# Fitting a nanobody to the manganese transport regulator

A phenylalanine juts from a helix of the Bacillota manganese transport regulator, with a leucine beside it and aspartates on either side. This patch is where our nanobody starts. All structures and binding outcomes here are computed predictions, untested by any assay.

Target: MEKKKGFYTLKGYQKGEPESMTASMEDYLEMICRLLLSEEVVRVSQLALMLHVQPSSASKMVKNLKDDGYLLSERYGYIRLTDKGKHAGDYLLFRHDILNRFLCLINQSEDELEQVEKIEHFINKETVYNIEKFLEQHEK

Starting nanobody: DVQLVESGGGLVQPGGSLRLSCAASESISSFHFMAWYRQGPGEQRELVAVISSGGRTNYADSVKGRFTISRDNAKNMVYLLMSNLRPEDTAVYYCNRLWWGPWGQGTQVTVSS

Predicted structure:
């Protein structure tokens, strides 16, 4: 879609975008993936706790992610990733890592995790891969 | 699909060290995450260590400070350096891309006096 002349707010730019995973959906899927790095199984109750949301909100979001093909529910409230979920999660964790490394490089800091959480949803995939290339050239 | 072959396992005394190797049949430089898993007798396979394409690592709490994952993209190798080994580290160790299958045969590590 061709943009009109001039400057838009975030809402204006988003009006022309195709449907995509929302920032909230990304946060949930990313948290599921992080929990799976150290847990054998993930429960909706754990997810609600870690994300600081009500259990009903977590259940609703898990259902949305299931309906979109990212998750499977198993017995006893356990959550598993589908192949689609694994691919998306792999990218989300990678994006988070790349952005943290980039901000740490330019700020000469050891972690920028909070800032990454605030911005990562708005950085497109092409930019993330270009940042990766930049990091390869400027790290060591 | 990339083929992954694990090696370097064996019998070692408690407190000992081993270095596991994982040889890939294709370039691993584009794989965002590579991982080591292990499966003890009668247990589920569990994630042990992860390394990103940029070299950032994450470890299970049970091995933190004792195990070191590394990768050599030029040689298509992933390594797991295990030190201060304990009997509970006894398992078959597997290398793979994070959350991917299929699994190779693994390499047996046995920690026993």
């Amino acid at each position: 879609m061709e943009k009109k002349k001039g400057f838009y707010t975030l809402k204006g730019y988003q009006k022309g975008e195709p449907e995509s995973m929302t920032a909230s959906m990304e946060d949930y899927l990313e948290m599921i993936c992080r929990l799976l790095l150290s847990e054998e199984v993930v429960r909706v109750s754990q997810l609600a706790l870690m994300l600081h949301v009500q259990p009903s909100s977590a259940s609703k979001m898990v259902k949305n992610l299931k309906d979109d093909g990212y998750l499977l529910s198993e017995r006893y409230g356990y959550i598993r990733l589908t192949d689609k979920g694994k691919h998306a999660g792999d990218y989300l964790l990678f994006r988070h890592d790349i952005l943290n490394r980039f901000l740490c490089l330019i700020n000469q800091s050891e972690d920028e995790l909070e800032q990454v959480e605030k911005i990562e949803h708005f950085i497109n995939k092409e930019t993330v891969y270009n940042i990766e290339k930049f990091l390869e050239q400027h790290e060591k | 699909d990339v083929q992954l072959v694990e090696s370097g396992g064996g019998l070692v005394q408690p407190g000992g060290s081993l270095r596991l190797s994982c040889a890939a049949s294709e370039s691993i430089s584009s794989f965002h995450f590579m991982a080591w898993y292990r499966q003890g007798p009668g247990e589920q396979r569990e994630l042990v260590a992860v390394i990103s394409s940029g070299g950032r690592t994450n470890y299970a709490d049970s091995v933190k400070g004792r195990f070191t994952i590394s990768r050599d993209n030029a040689k298509n190798m992933v390594y797991l350096l295990m030190s201060n080994l304990r009997p509970e580290d006894t398992a078959v160790y597997y290398c793979n891309r994070l959350w991917w299958g299929p699994w190779g045969q693994g390499t047996q590590v046995t920690v026993s006096s």

Numbering is sequential along each chain, without an antibody scheme. Replacements are always in the binder, and each variant is made from, and compared with, the current lead.

## F33W and L98H

In CDR1, F33 rests on target L93 and F94. In CDR3, L98 touches target L37. Is replacing both harmful or helpful?

Result: Harmful, the prediction suggests. No reliable pose emerges. Extra bulk or a polar ring may suit these hydrophobic contacts poorly.

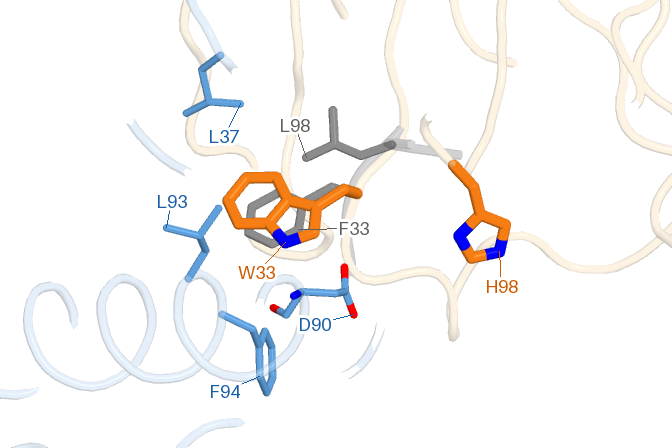
F33W and L98H overlaid near target L37, L93 and F94, with old side chains gray, new ones orange and target residues blue. These views use one predicted model apiece and draw its polar contacts as dashes; only those that persist from model to model count as bonds in the text.

## H32I and S52K

H32 lies against target D90, F94 and Y129, hydrogen-bonding to the tyrosine. S52, in CDR2, grazes target D97. Do these replacements improve or worsen binding?

Result: They worsen predicted binding, and placement becomes uncertain. Isoleucine cannot supply histidine's side-chain hydrogen bond, though the lysine may also contribute.

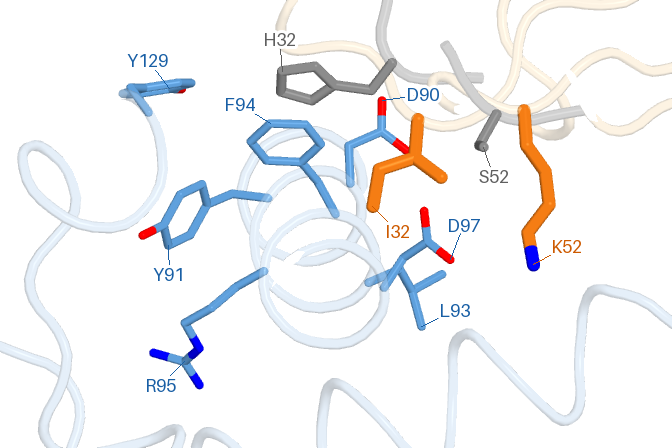
H32I and S52K near target D90, F94, D97 and Y129.

## F31I

F31, in CDR1, has no stable target contact. Does isoleucine make the binder less effective?

Result: No, it is predicted to be more effective, and F31I joins the lead. I31 also stays off the target, while H32 loses its packing on target Y129. The contacts do not explain the gain.

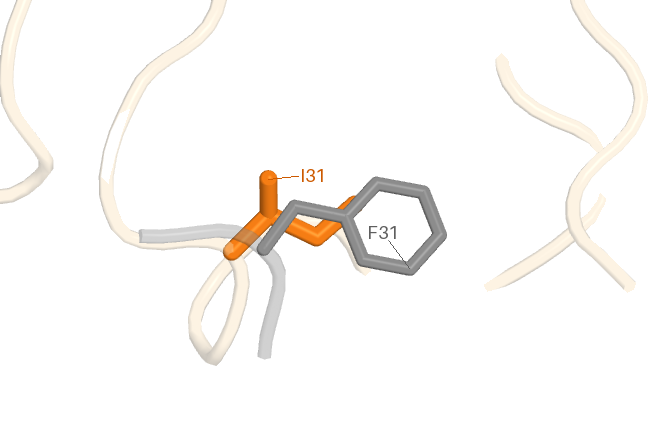
F31I, with no target residue close enough to draw.

## G101R

G101, in CDR3, makes no lasting target contact. Which binds more tightly, the G101R variant or the current lead?

Result: The lead, by prediction. The variant has no dependable pose; perhaps the loop, as it stands, cannot accommodate arginine.

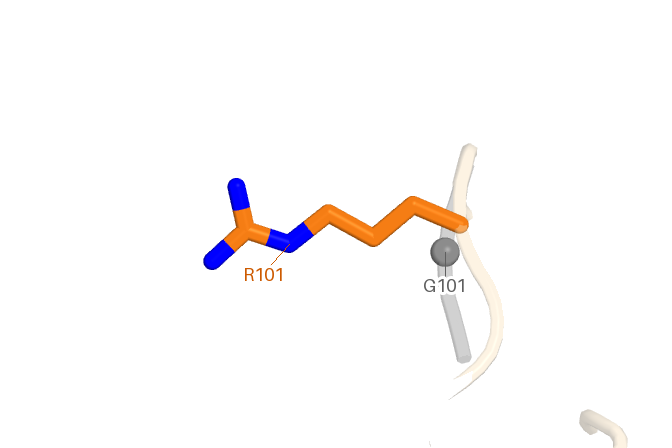
G101R overlaid on the earlier pose, with no target residue in range.

## F33L and W99Y

F33 covers target L93 and F94, while W99 nestles among target C33, L81, K86 and L93. How does replacing both affect affinity?

Result: Predicted affinity drops sharply, with no credible pose. Two hydrophobic anchors change together, so neither can be singled out.

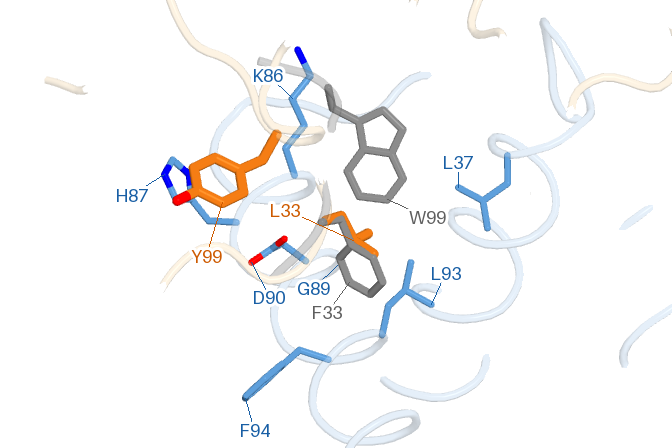
F33L and W99Y overlaid near target K86, D90, L93 and F94.

## F33L and G54V

F33L now accompanies a replacement of G54, a CDR2 residue that brushes target R101. Is this pair harmful or helpful?

Result: Very harmful, apparently, with no settled pose in the prediction. Both F33L variants fare badly, suggesting that the ring matters, although neither isolates it.

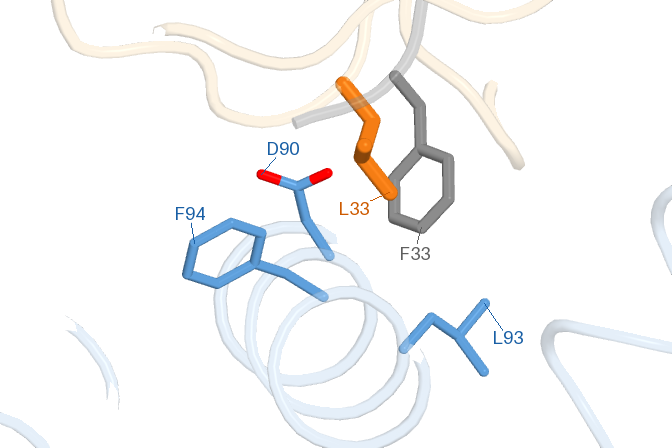
F33L near target D90, L93 and F94.

## S29A

S29, in CDR1, does not steadily touch the target. Does alanine improve or worsen binding?

Result: Neither; the prediction looks about neutral, and the lead stays. A29 likewise stays clear, and H32 loses a contact with target Y91 at little apparent cost.

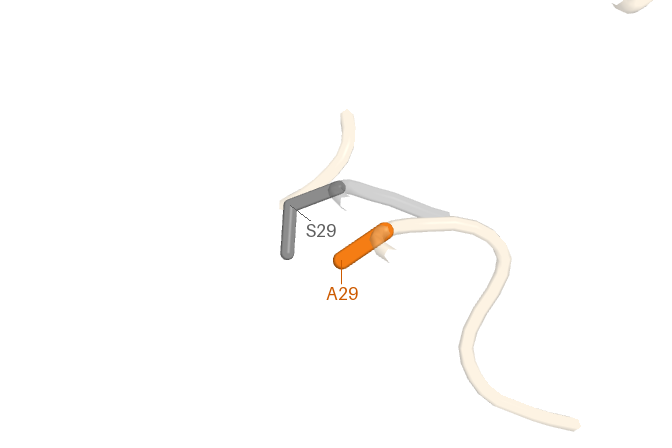
S29A, with no target residue nearby.

## S52N

In the current lead, S52 hydrogen-bonds to target D97. Does asparagine make the binder less effective?

Result: Yes, much less, by prediction, and the pose becomes unreliable. Asparagine can hydrogen-bond too, so the spot probably needs serine's small size.

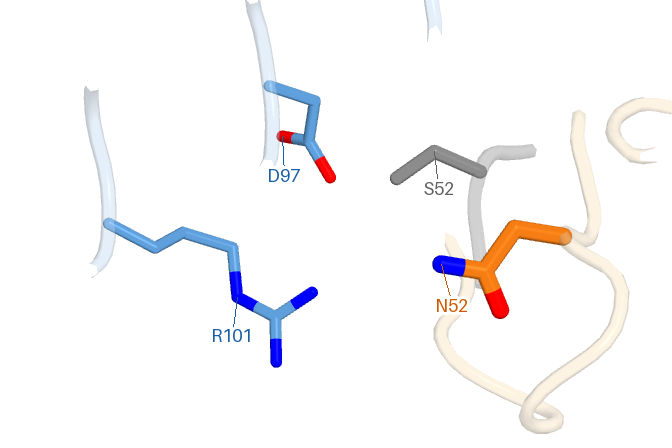
S52N near target D97 and R101.

## S29L and R56Y

S29 is off the interface, while R56, in CDR2, forms a salt bridge with target D97. Which binds more tightly, this variant or the current lead?

Result: The lead, by a wide predicted margin. The variant cannot be placed reliably. Losing the positive charge is a plausible cause, though S29L is not cleared.

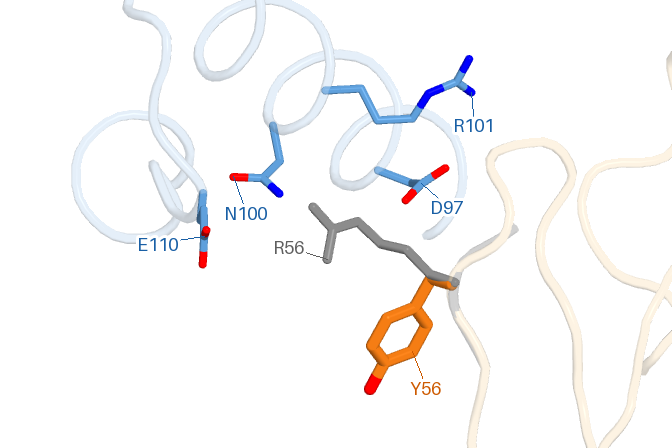
R56Y overlaid near target D97, N100 and R101.

## F33W and S53N

F33 sits on target L93 and F94, and S53 lightly touches target F94 and E132. What does enlarging both do to affinity?

Result: Computed affinity falls steeply, without a trustworthy pose. The pair may crowd target F94.

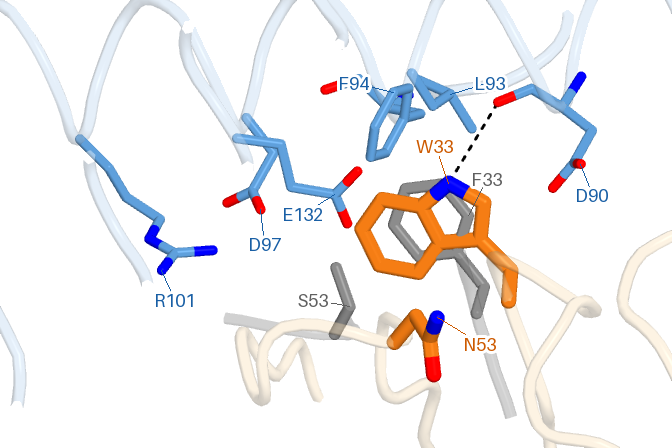
F33W and S53N near target L93, F94 and E132.

## G54D and R56T

G54 skims target R101, and R56 pairs with target D97. Are these replacements harmful or helpful?

Result: Strongly harmful in the model, which finds no clear pose. Removing a positive charge and adding a negative one near target D97 may be unfavorable.

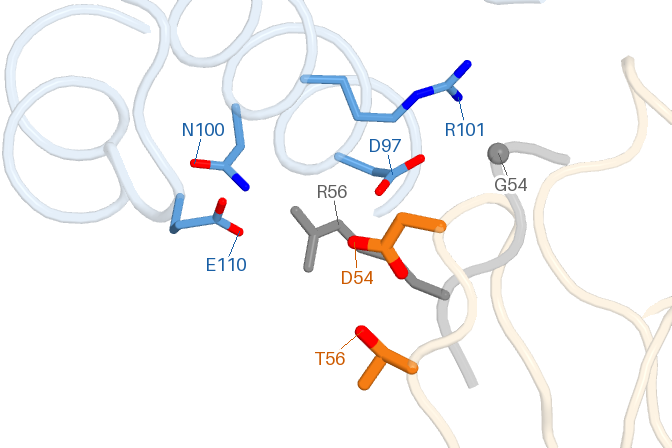
G54D and R56T near target D97 and R101.

## W100G

W100, in CDR3, leans on target K86 and H87. Does removing its side chain improve or worsen binding?

Result: It improves predicted binding, and W100G is carried forward. The pose shifts: the G100 backbone hydrogen-bonds to target K86, and the backbones of H32 and F33 to target D90. H32 regains its packing on Y129 but loses its earlier bond to D90 and its contact with Y91, while framework L47 leaves target L37. Shedding the bulky ring may let the binder settle better.

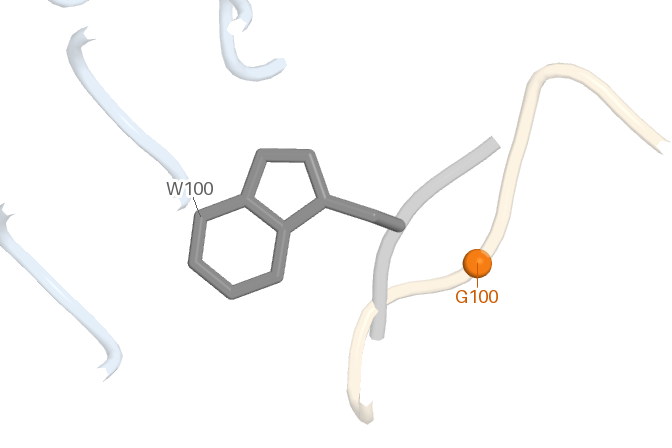
W100G, with no target residue close enough to show.

## H32Y

H32 packs against target D90, F94 and Y129, with hydrogen bonds to D90 and Y129. Does tyrosine make the binder less effective?

Result: Yes, far less, according to the prediction. Y32 keeps the packing and the Y129 bond and adds target Y91, but loses the backbone bond to D90. W99 also loses contacts with target C33, L36 and L81, so the larger ring may nudge the binder out of position.

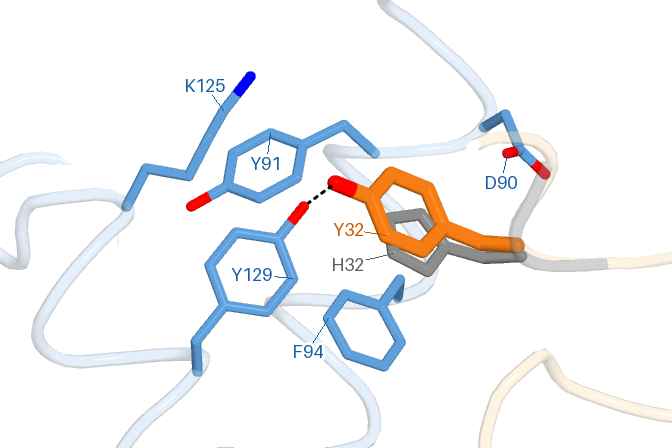
H32Y near target D90, Y91, F94 and Y129.

## F33W and R97K

F33 contacts target D90, L93 and F94. R97, in CDR3, forms a salt bridge with target D83, lies on K86 and hydrogen-bonds to H87. Which binds more tightly, this variant or the current lead?

Result: The lead is predicted to bind far more tightly, and the variant's pose is unresolved. Tryptophan may be too large, or lysine may not reproduce arginine's contacts.

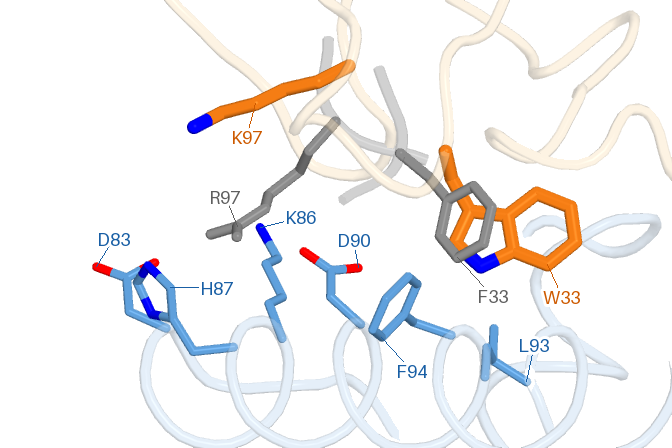
F33W and R97K near target D83, H87, L93 and F94.

## W99F and G101R

W99 hydrogen-bonds to the backbone of target C33 and packs among C33, L36, L37, L81, G89, D90 and L93. The G101 backbone bonds to target K86. How do these replacements affect affinity?

Result: Predicted affinity rises greatly, and both join the lead. F99 fills much the same pocket, without the C33 bond. R101 keeps the K86 bond, rests on target L36 and hydrogen-bonds to the backbones of L36 and E39. Framework D1 and R45 gain salt bridges with target K86 and E40, respectively, while R97 loses its bond to H87.

G101R alone scored worse earlier, when W99 and W100 were both present. Smaller neighbors may now give it room, but the credit cannot be divided.

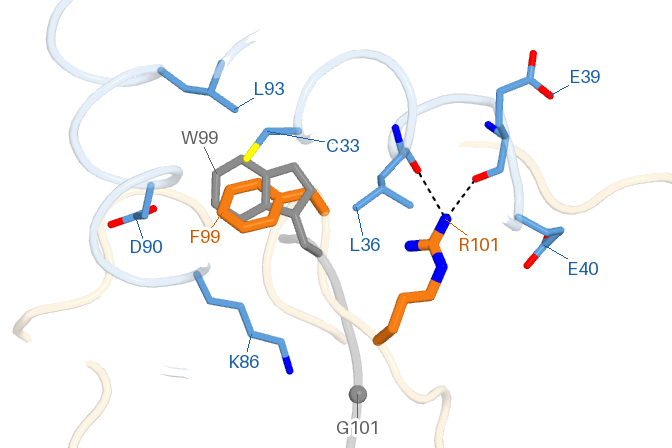
W99F and G101R near target C33, L36, E39, K86 and L93.

## F33Y and R97K

F33 still engages target D90, L93 and F94, and R97 rests on target K86. Is this pair harmful or helpful?

Result: Very harmful, the prediction indicates. Y33 preserves its contacts, but K97 loses hold of the target. D1 and F99 lose target K86, and although F99 gains L37, binder R101 loses its bond to L36 and approaches the like-charged target R80. This points toward R97K without proving it.

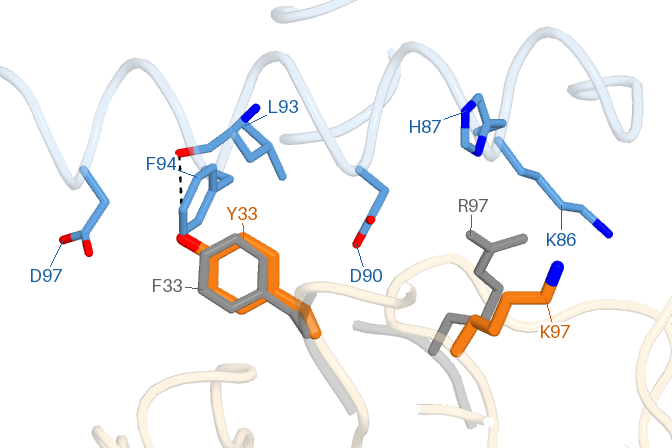
F33Y and R97K near target K86, D90, L93 and F94.

## What this target wants

The best design carries F31I, W99F, W100G and G101R. It has a confidently modelled interface and is predicted to bind far better than the start.

Final nanobody: DVQLVESGGGLVQPGGSLRLSCAASESISSIHFMAWYRQGPGEQRELVAVISSGGRTNYADSVKGRFTISRDNAKNMVYLLMSNLRPEDTAVYYCNRLFGRPWGQGTQVTVSS

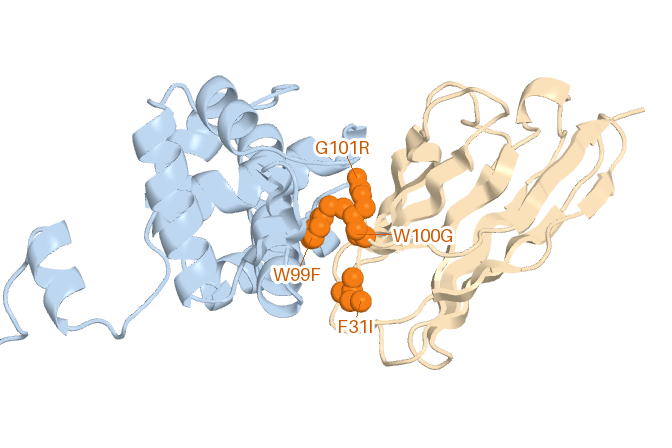
The final complex, with the target pale blue, the binder pale orange and changed side chains as orange spheres.

The predictions favor two phenylalanine anchors: F33 on target L93 and F94, and F99 in the pocket lined by target C33, L81 and L93. They favor compact, polar H32 between target D90 and Y129, and L98 remains on target L37.

In CDR3, they favor glycine at 100, with arginine at 101 reaching the target backbone when accompanied by F99 and G100. Off the interface, isoleucine is preferred to phenylalanine at 31. Charged partners line the rim: D1 with target K86, R45 with E40, and R56, which ends up paired with E139.

They disfavor a larger residue at 32 or 52 and tryptophan at 100. Every variant replacing F33, R56 or R97 also fares worse, so these are best retained, though each was changed only alongside another residue.